# Nanobody replacements at the interface with a BetR domain protein

The target was a BetR domain protein from Eubacteriales.

Target sequence: MNGLLLKSKITSEGMSIKDVIYKLKMQGIHISRTAFYRKMYGDSEFDRKEIMAIVNVLDLQDSDIMNIFFAEKVS

Starting nanobody, numbered sequentially along the chain: EVQLVESGGRLVRTGGSLRLSCAASGFTSSLSAMGWFRQAPGKEREVVAAILIRAGIATHASFVKGRFTISRDNAKNTVYLQMNSLKPEDTAVYYCAAKDSKVAASVGGVDYWGQGTQVTVSS

Predicted structure:
Amino acid sequence: MNGLLLKSKITSEGMSIKDVIYKLKMQGIHISRTAFYRKMYGDSEFDRKEIMAIVNVLDLQDSDIMNIFFAEKVS
Amino acid sequence: EVQLVESGGRLVRTGGSLRLSCAASGFTSSLSAMGWFRQAPGKEREVVAAILIRAGIATHASFVKGRFTISRDNAKNTVYLQMNSLKPEDTAVYYCAAKDSKVAASVGGVDYWGQGTQVTVSS
């Protein structure tokens, strides 16, 4: 996944990683800061529930999901 | 390595429907996403749709929303692109693409490409 793009999206929403983790917790998703960074930078993967909650917390559109988790437009 | 083989591209009339298939083979257990790109003559390759394998989330580019649907056969490493209400501007080579979770994080790159399958929509 593109961890830099995810981080950029979080920042553009006026949030920190800590803020995202808190909002995930409110949806029943428990992840440590260390685990979040590890998954964001590719050392492990977010699971289904984590991805669905991140999409909801950040209000990600299909284009955001494709750019973060699949691939950007090739030019 | 992983190999992607597309099939199903052909000539169809405007308003017609077509289903593309992409079979993945090889060391596929670490694939994190699969999807479709297209490239029309003289244009840049563009993403059409993607499915996140672990999350089961299907996403579609806005220019195909409501007309194209990506799906995956859970029993196989095969993805499909159902294309309905086809228009002449959908004429392109369609490429299957896959992302591998064990490849080092890249800046939005695709890790594997298929050979492409030609879709031609006549007026």

All structures and outcomes were computed rather than measured, so every effect on binding is a prediction.

## CDR2 and accompanying CDR3 positions

Upon the replacements A50->L, R54->K and A105->S in the starting nanobody, the complex was predicted to form far less readily. Binder A50 had rested against target M66 and F70, and binder R54 had formed a salt bridge with target E45, while A105 had no steady partner. The candidate could not be placed reliably. Leucine may have crowded a site suited to a methyl group, although its effect was not isolated.

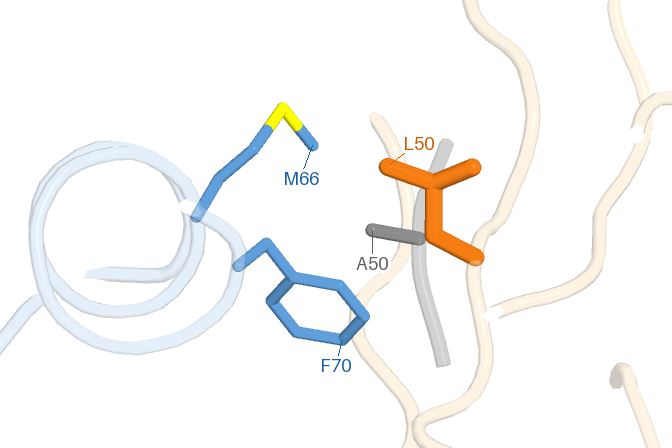
A50->L is shown near target M66 and F70, with the old side chain gray, the new one orange and target residues blue. Each close-up shows one of several predicted models, with close polar atoms joined by dashes; the discussion ignores those that don't recur across predictions.

Relative to the incumbent, still the starting design, L52->Y, K99->V and S106->N seemed to strongly disfavor complex formation in the model. Binder L52 had lain against target I65 and F69, K99 against target F70, and S106 had grazed target M1. No dependable binding mode emerged. The bulkier tyrosine or the shorter valine could each have spoiled the hydrophobic fit.

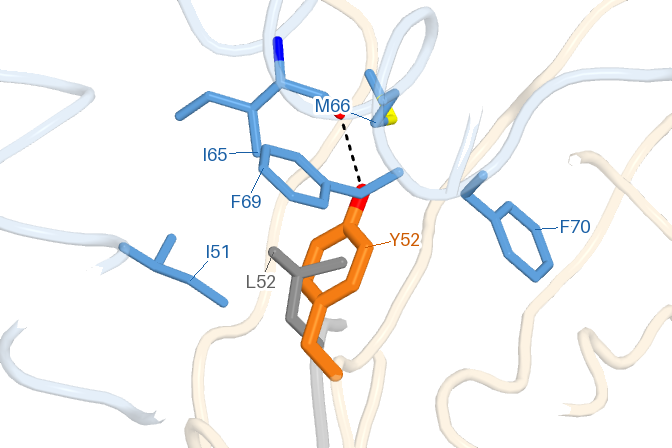
L52->Y is shown with target I51, I65, M66, F69 and F70.

Carrying R54->K, A55->V and K99->L, the binder formed a predicted interaction far weaker than the incumbent's. Besides altering residues that met target E45 and F70, this candidate changed binder A55, which had touched target R48 and I51 and made a backbone hydrogen bond to that arginine. A branched valine might have strained this close approach, but the new arrangement was uncertain and no single cause could be assigned.

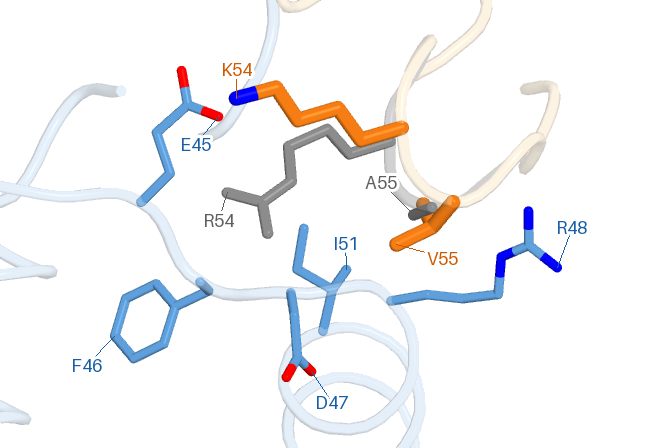
R54->K and A55->V are overlaid on the earlier pose beside target E45, D47, R48 and I51.

For the T59->H candidate, predicted affinity declined steeply. Binder T59 had nestled among target D62, I65 and M66, and no credible complex was found with histidine. This lone replacement suggested that the helical surface accommodated a compact side chain better than an imidazole ring.

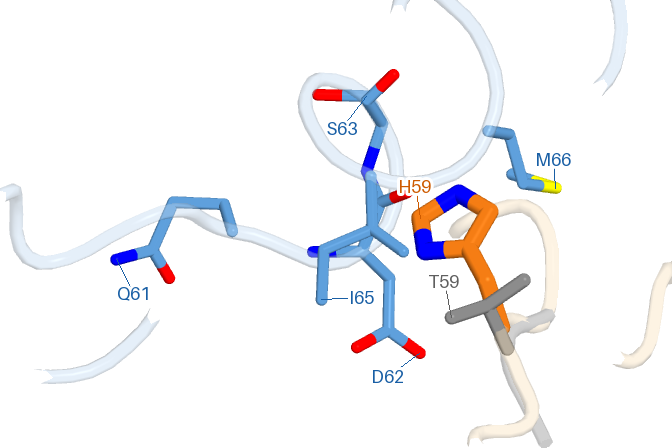
T59->H is overlaid on the earlier pose beside target D62, I65 and M66.

Upon R54->Y, A55->F and A105->W, the modelled complex formed far less readily. Its geometry was unresolved, but tyrosine could not have reproduced the salt bridge to target E45, and phenylalanine may have been too bulky beside target R48 and I51. Any contribution from tryptophan, at a position previously without steady contact, remained unknown.

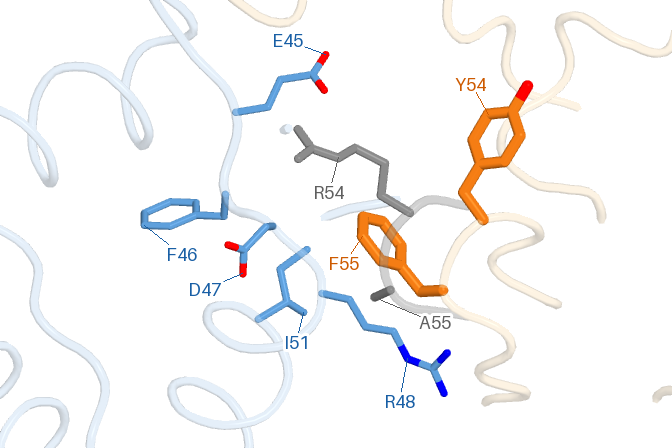
A55->F and R54->Y are shown with target E45, F46, D47, R48 and I51.

Relative to the incumbent, A55->P, A105->S and G109->L seemed to disfavor the computed complex. Binder P55 still touched target R48 and I51 but lost the backbone hydrogen bond, consistent with proline's lack of an amide hydrogen. Binder S105 stayed unengaged, whereas L109 reached target E72, K73 and V74. Elsewhere, binder R45 gained a salt bridge to target E72, and binder V47 lost contact with target F70. The added contacts apparently did not offset the losses.

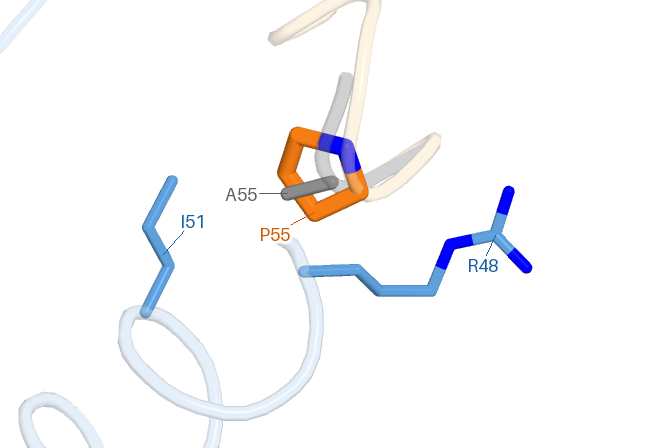
A55->P is shown with target R48 and I51.

## CDR1 and the surroundings of target F69 and F70

Carrying G35->D, the binder was predicted to interact far more weakly than the incumbent. Binder G35 had lain at the very edge of target F70, and the candidate had no trustworthy placement. Burying a carboxylate beside that ring would probably have been costly in both space and desolvation.

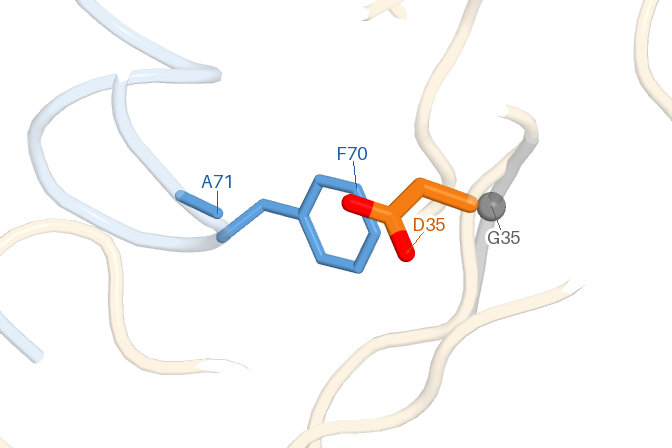
G35->D is overlaid on the earlier pose beside target F70 and A71.

For the candidate with S32->I and L52->T, computed affinity fell sharply. Binder S32 had only brushed target E45, while L52 had covered target I65 and F69. The new contacts could not be established. A short, polar threonine plausibly covered that patch poorly, although the isoleucine may also have contributed.

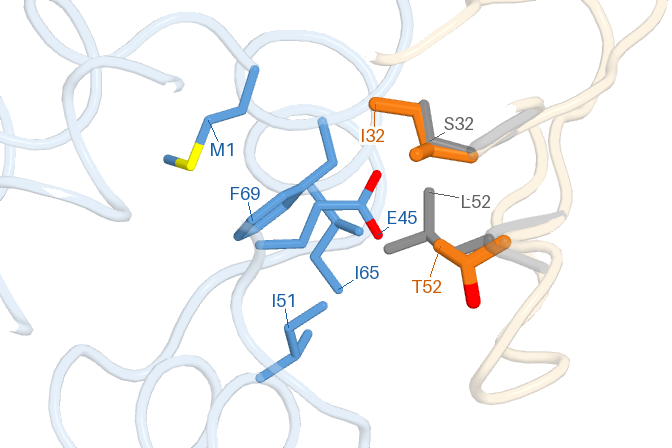
L52->T and S32->I are overlaid on the earlier pose beside target E45, I65 and F69.

Upon K99->R, the complex was predicted to form about as readily as before. Arginine preserved the packing against target F70 and added a hydrogen bond to its backbone, while binder H60 lost its backbone hydrogen bond to target D62. The gain and loss may have cancelled, and the starting design remained the incumbent.

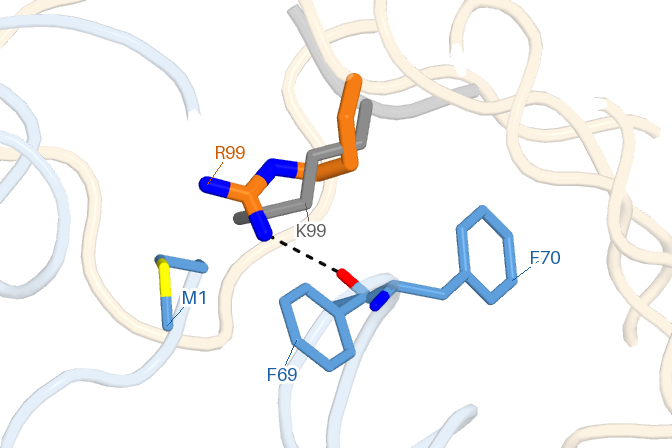
K99->R is shown with target M1, F69 and F70.

Relative to the incumbent, K99->L seemed to strongly disfavor complex formation in the prediction. Although lysine had leaned on the nonpolar target F70, leucine gave no convincing complex. Together with the tolerance of arginine, this implied that the position needed length, a positively charged tip, or both.

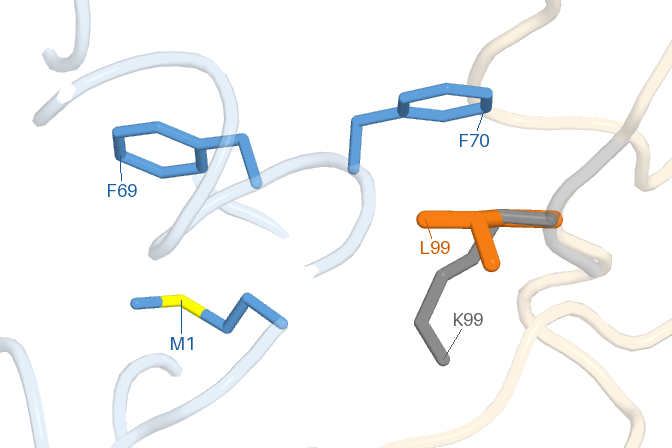
K99->L is overlaid on the earlier pose beside target M1, F69 and F70.

## The CDR loops near target R48 and the chain ends

Carrying A55->E, the binder formed a far weaker modelled interaction than the incumbent. Alanine had adjoined target R48, a seemingly natural partner for glutamate, yet no reliable arrangement resulted. Repulsion from the nearby target E45 and D47 offered one explanation.

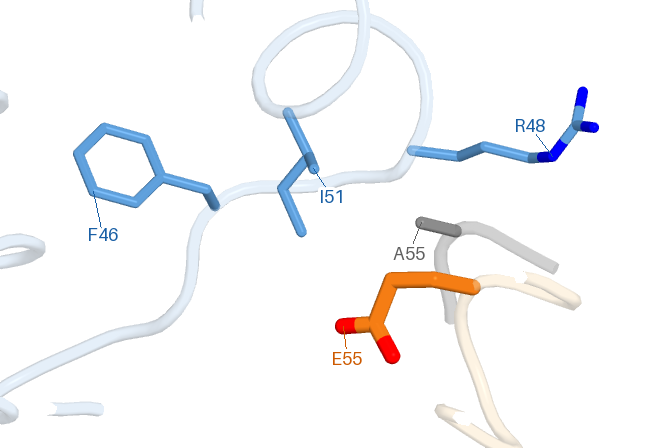
A55->E is shown with target F46, R48 and I51.

For the candidate with S106->D and V107->G, predicted affinity improved. Binder S106 had skimmed target M1, and D106 made no lasting contact. Binder V107 had only grazed target N2 and E72, whereas G107 formed a backbone-to-backbone hydrogen bond with target N2. Glycine's flexibility may have let the loop approach more closely, though the replacements were not tested separately. Both were carried forward in the new incumbent.

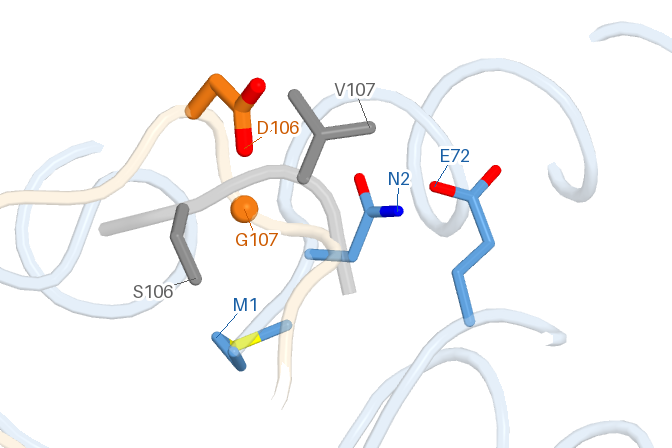
V107->G and S106->D are shown with target M1, N2 and E72.

Upon A33->M and G35->W, the computed complex formed far less readily. Binder A33 had touched target F70 and G35 had bordered it, but the candidate found no well-defined position. The larger side chains probably filled the hollow that had received the target's ring.

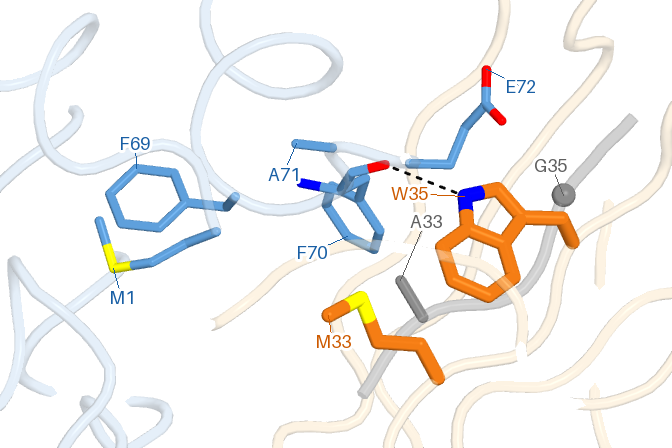
A33->M and G35->W are shown with target F69, F70, A71 and E72.

Relative to the incumbent, A55->Q was predicted to favor complex formation. Glutamine kept alanine's packing and backbone hydrogen bond with target R48, also lay against target D47 and I51, and added a hydrogen bond to the backbone of target F46. Binder I57 gained contact with target R48, although some contacts lapsed, including the hydrogen bond from binder S101 to target E45. A flexible, neutral amide apparently suited the exposed backbone, and Q55 joined the incumbent.

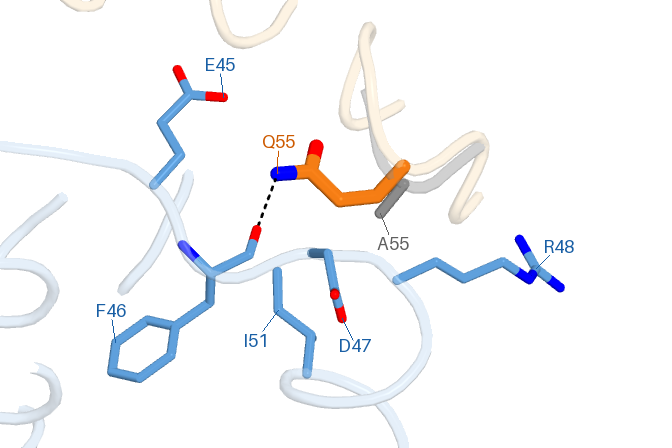
A55->Q is shown with target F46, D47, R48 and I51.

Carrying Q55->E, the binder was expected to interact far more weakly than the incumbent. No dependable complex was obtained. Glutamate is nearly the size of glutamine, but its side chain cannot donate a hydrogen bond to the backbone of target F46, and it brings negative charge toward target E45 and D47. Chemistry rather than size therefore seemed to explain both glutamate results.

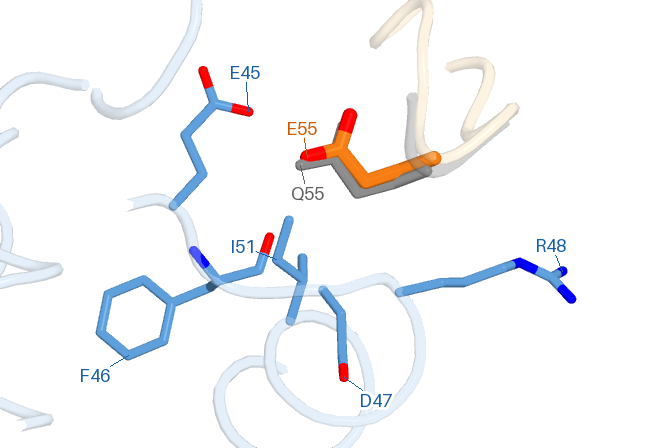
Q55->E is shown with target E45, F46, D47 and R48.

For the candidate with I57->L and A105->V, modelled affinity declined. Binder I57 had spanned target R48, I51 and M52, of which leucine retained only M52. Binder position 105 remained marginal, still brushing target M1 and Y41 but no longer G42. Altered branching at position 57 was the likelier cause, though it was not isolated.

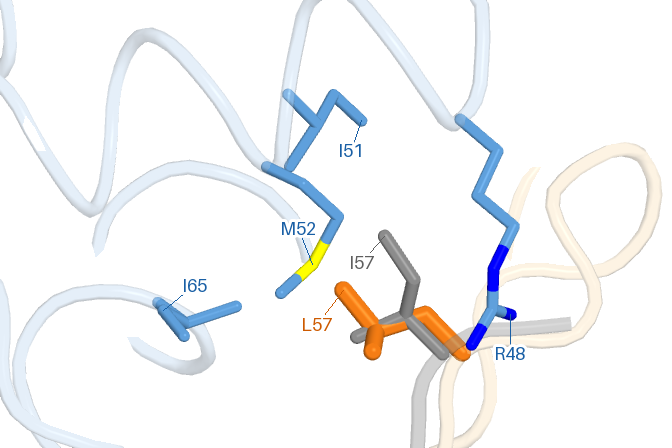
I57->L is shown with target R48, I51, M52 and I65.

Upon A58->K, K99->R and G109->A, the complex was predicted to form more readily. Binder K58, like alanine, scarcely reached target D62. Where lysine had met target F70, binder R99 lay against target F69 and hydrogen-bonded to its backbone. Binder A109 touched target K73, whereas glycine had lacked a steady partner. Target E72 also gained packing from binder F37 and a salt bridge with binder R45. Since K99->R alone had made little difference in the starting design, the benefit probably depended on its companions or on the changed background. All three replacements were retained.

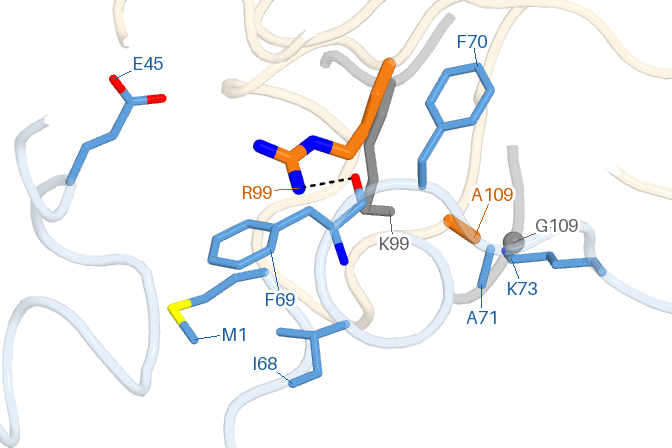
K99->R and G109->A are shown with target F69, F70, A71 and K73.

## The assembled interface

The best design overall combined A55->Q, A58->K, K99->R, S106->D, V107->G and G109->A. It was predicted to bind far better than the starting nanobody, and its interface was modelled with confidence.

Final sequence: EVQLVESGGRLVRTGGSLRLSCAASGFTSSLSAMGWFRQAPGKEREVVAAILIRQGIKTHASFVKGRFTISRDNAKNTVYLQMNSLKPEDTAVYYCAARDSKVAADGGAVDYWGQGTQVTVSS

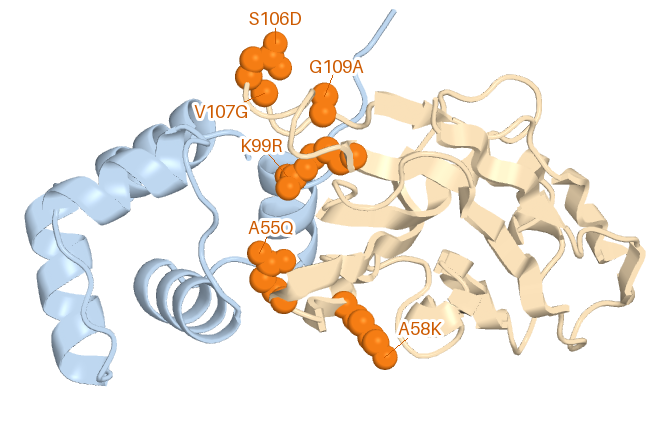
The whole final complex is shown with the target pale blue, the binder pale orange and side chains that differ from the start as orange spheres.

The predictions favored a nonpolar cradle for target F70, built from binder A33, F37, V47, A50, A97 and V110, with L52 against target F69 and a compact T59 beside target D62, I65 and M66. In CDR2, they favored a positive R54 paired with target E45, a neutral hydrogen-bond donor at position 55 for the backbone of target F46, and a β-branched I57 across target R48, I51 and M52. In CDR3, they favored a long, basic side chain at 99 and, within combined replacements, small residues at 107 and 109. Binder G108 and V110 supplied backbone pairing along target F70 and A71, and binder R45 paired with target E72.

The clearest things to avoid, according to single replacements in the binder, were acidic residues at 35 or 55, histidine at 59 and leucine at 99. With less certainty, because they came in combinations, the predictions also disfavored added bulk at 33, 35 or 50, proline, valine or phenylalanine at 55, and the tested departures from L52, R54 and I57.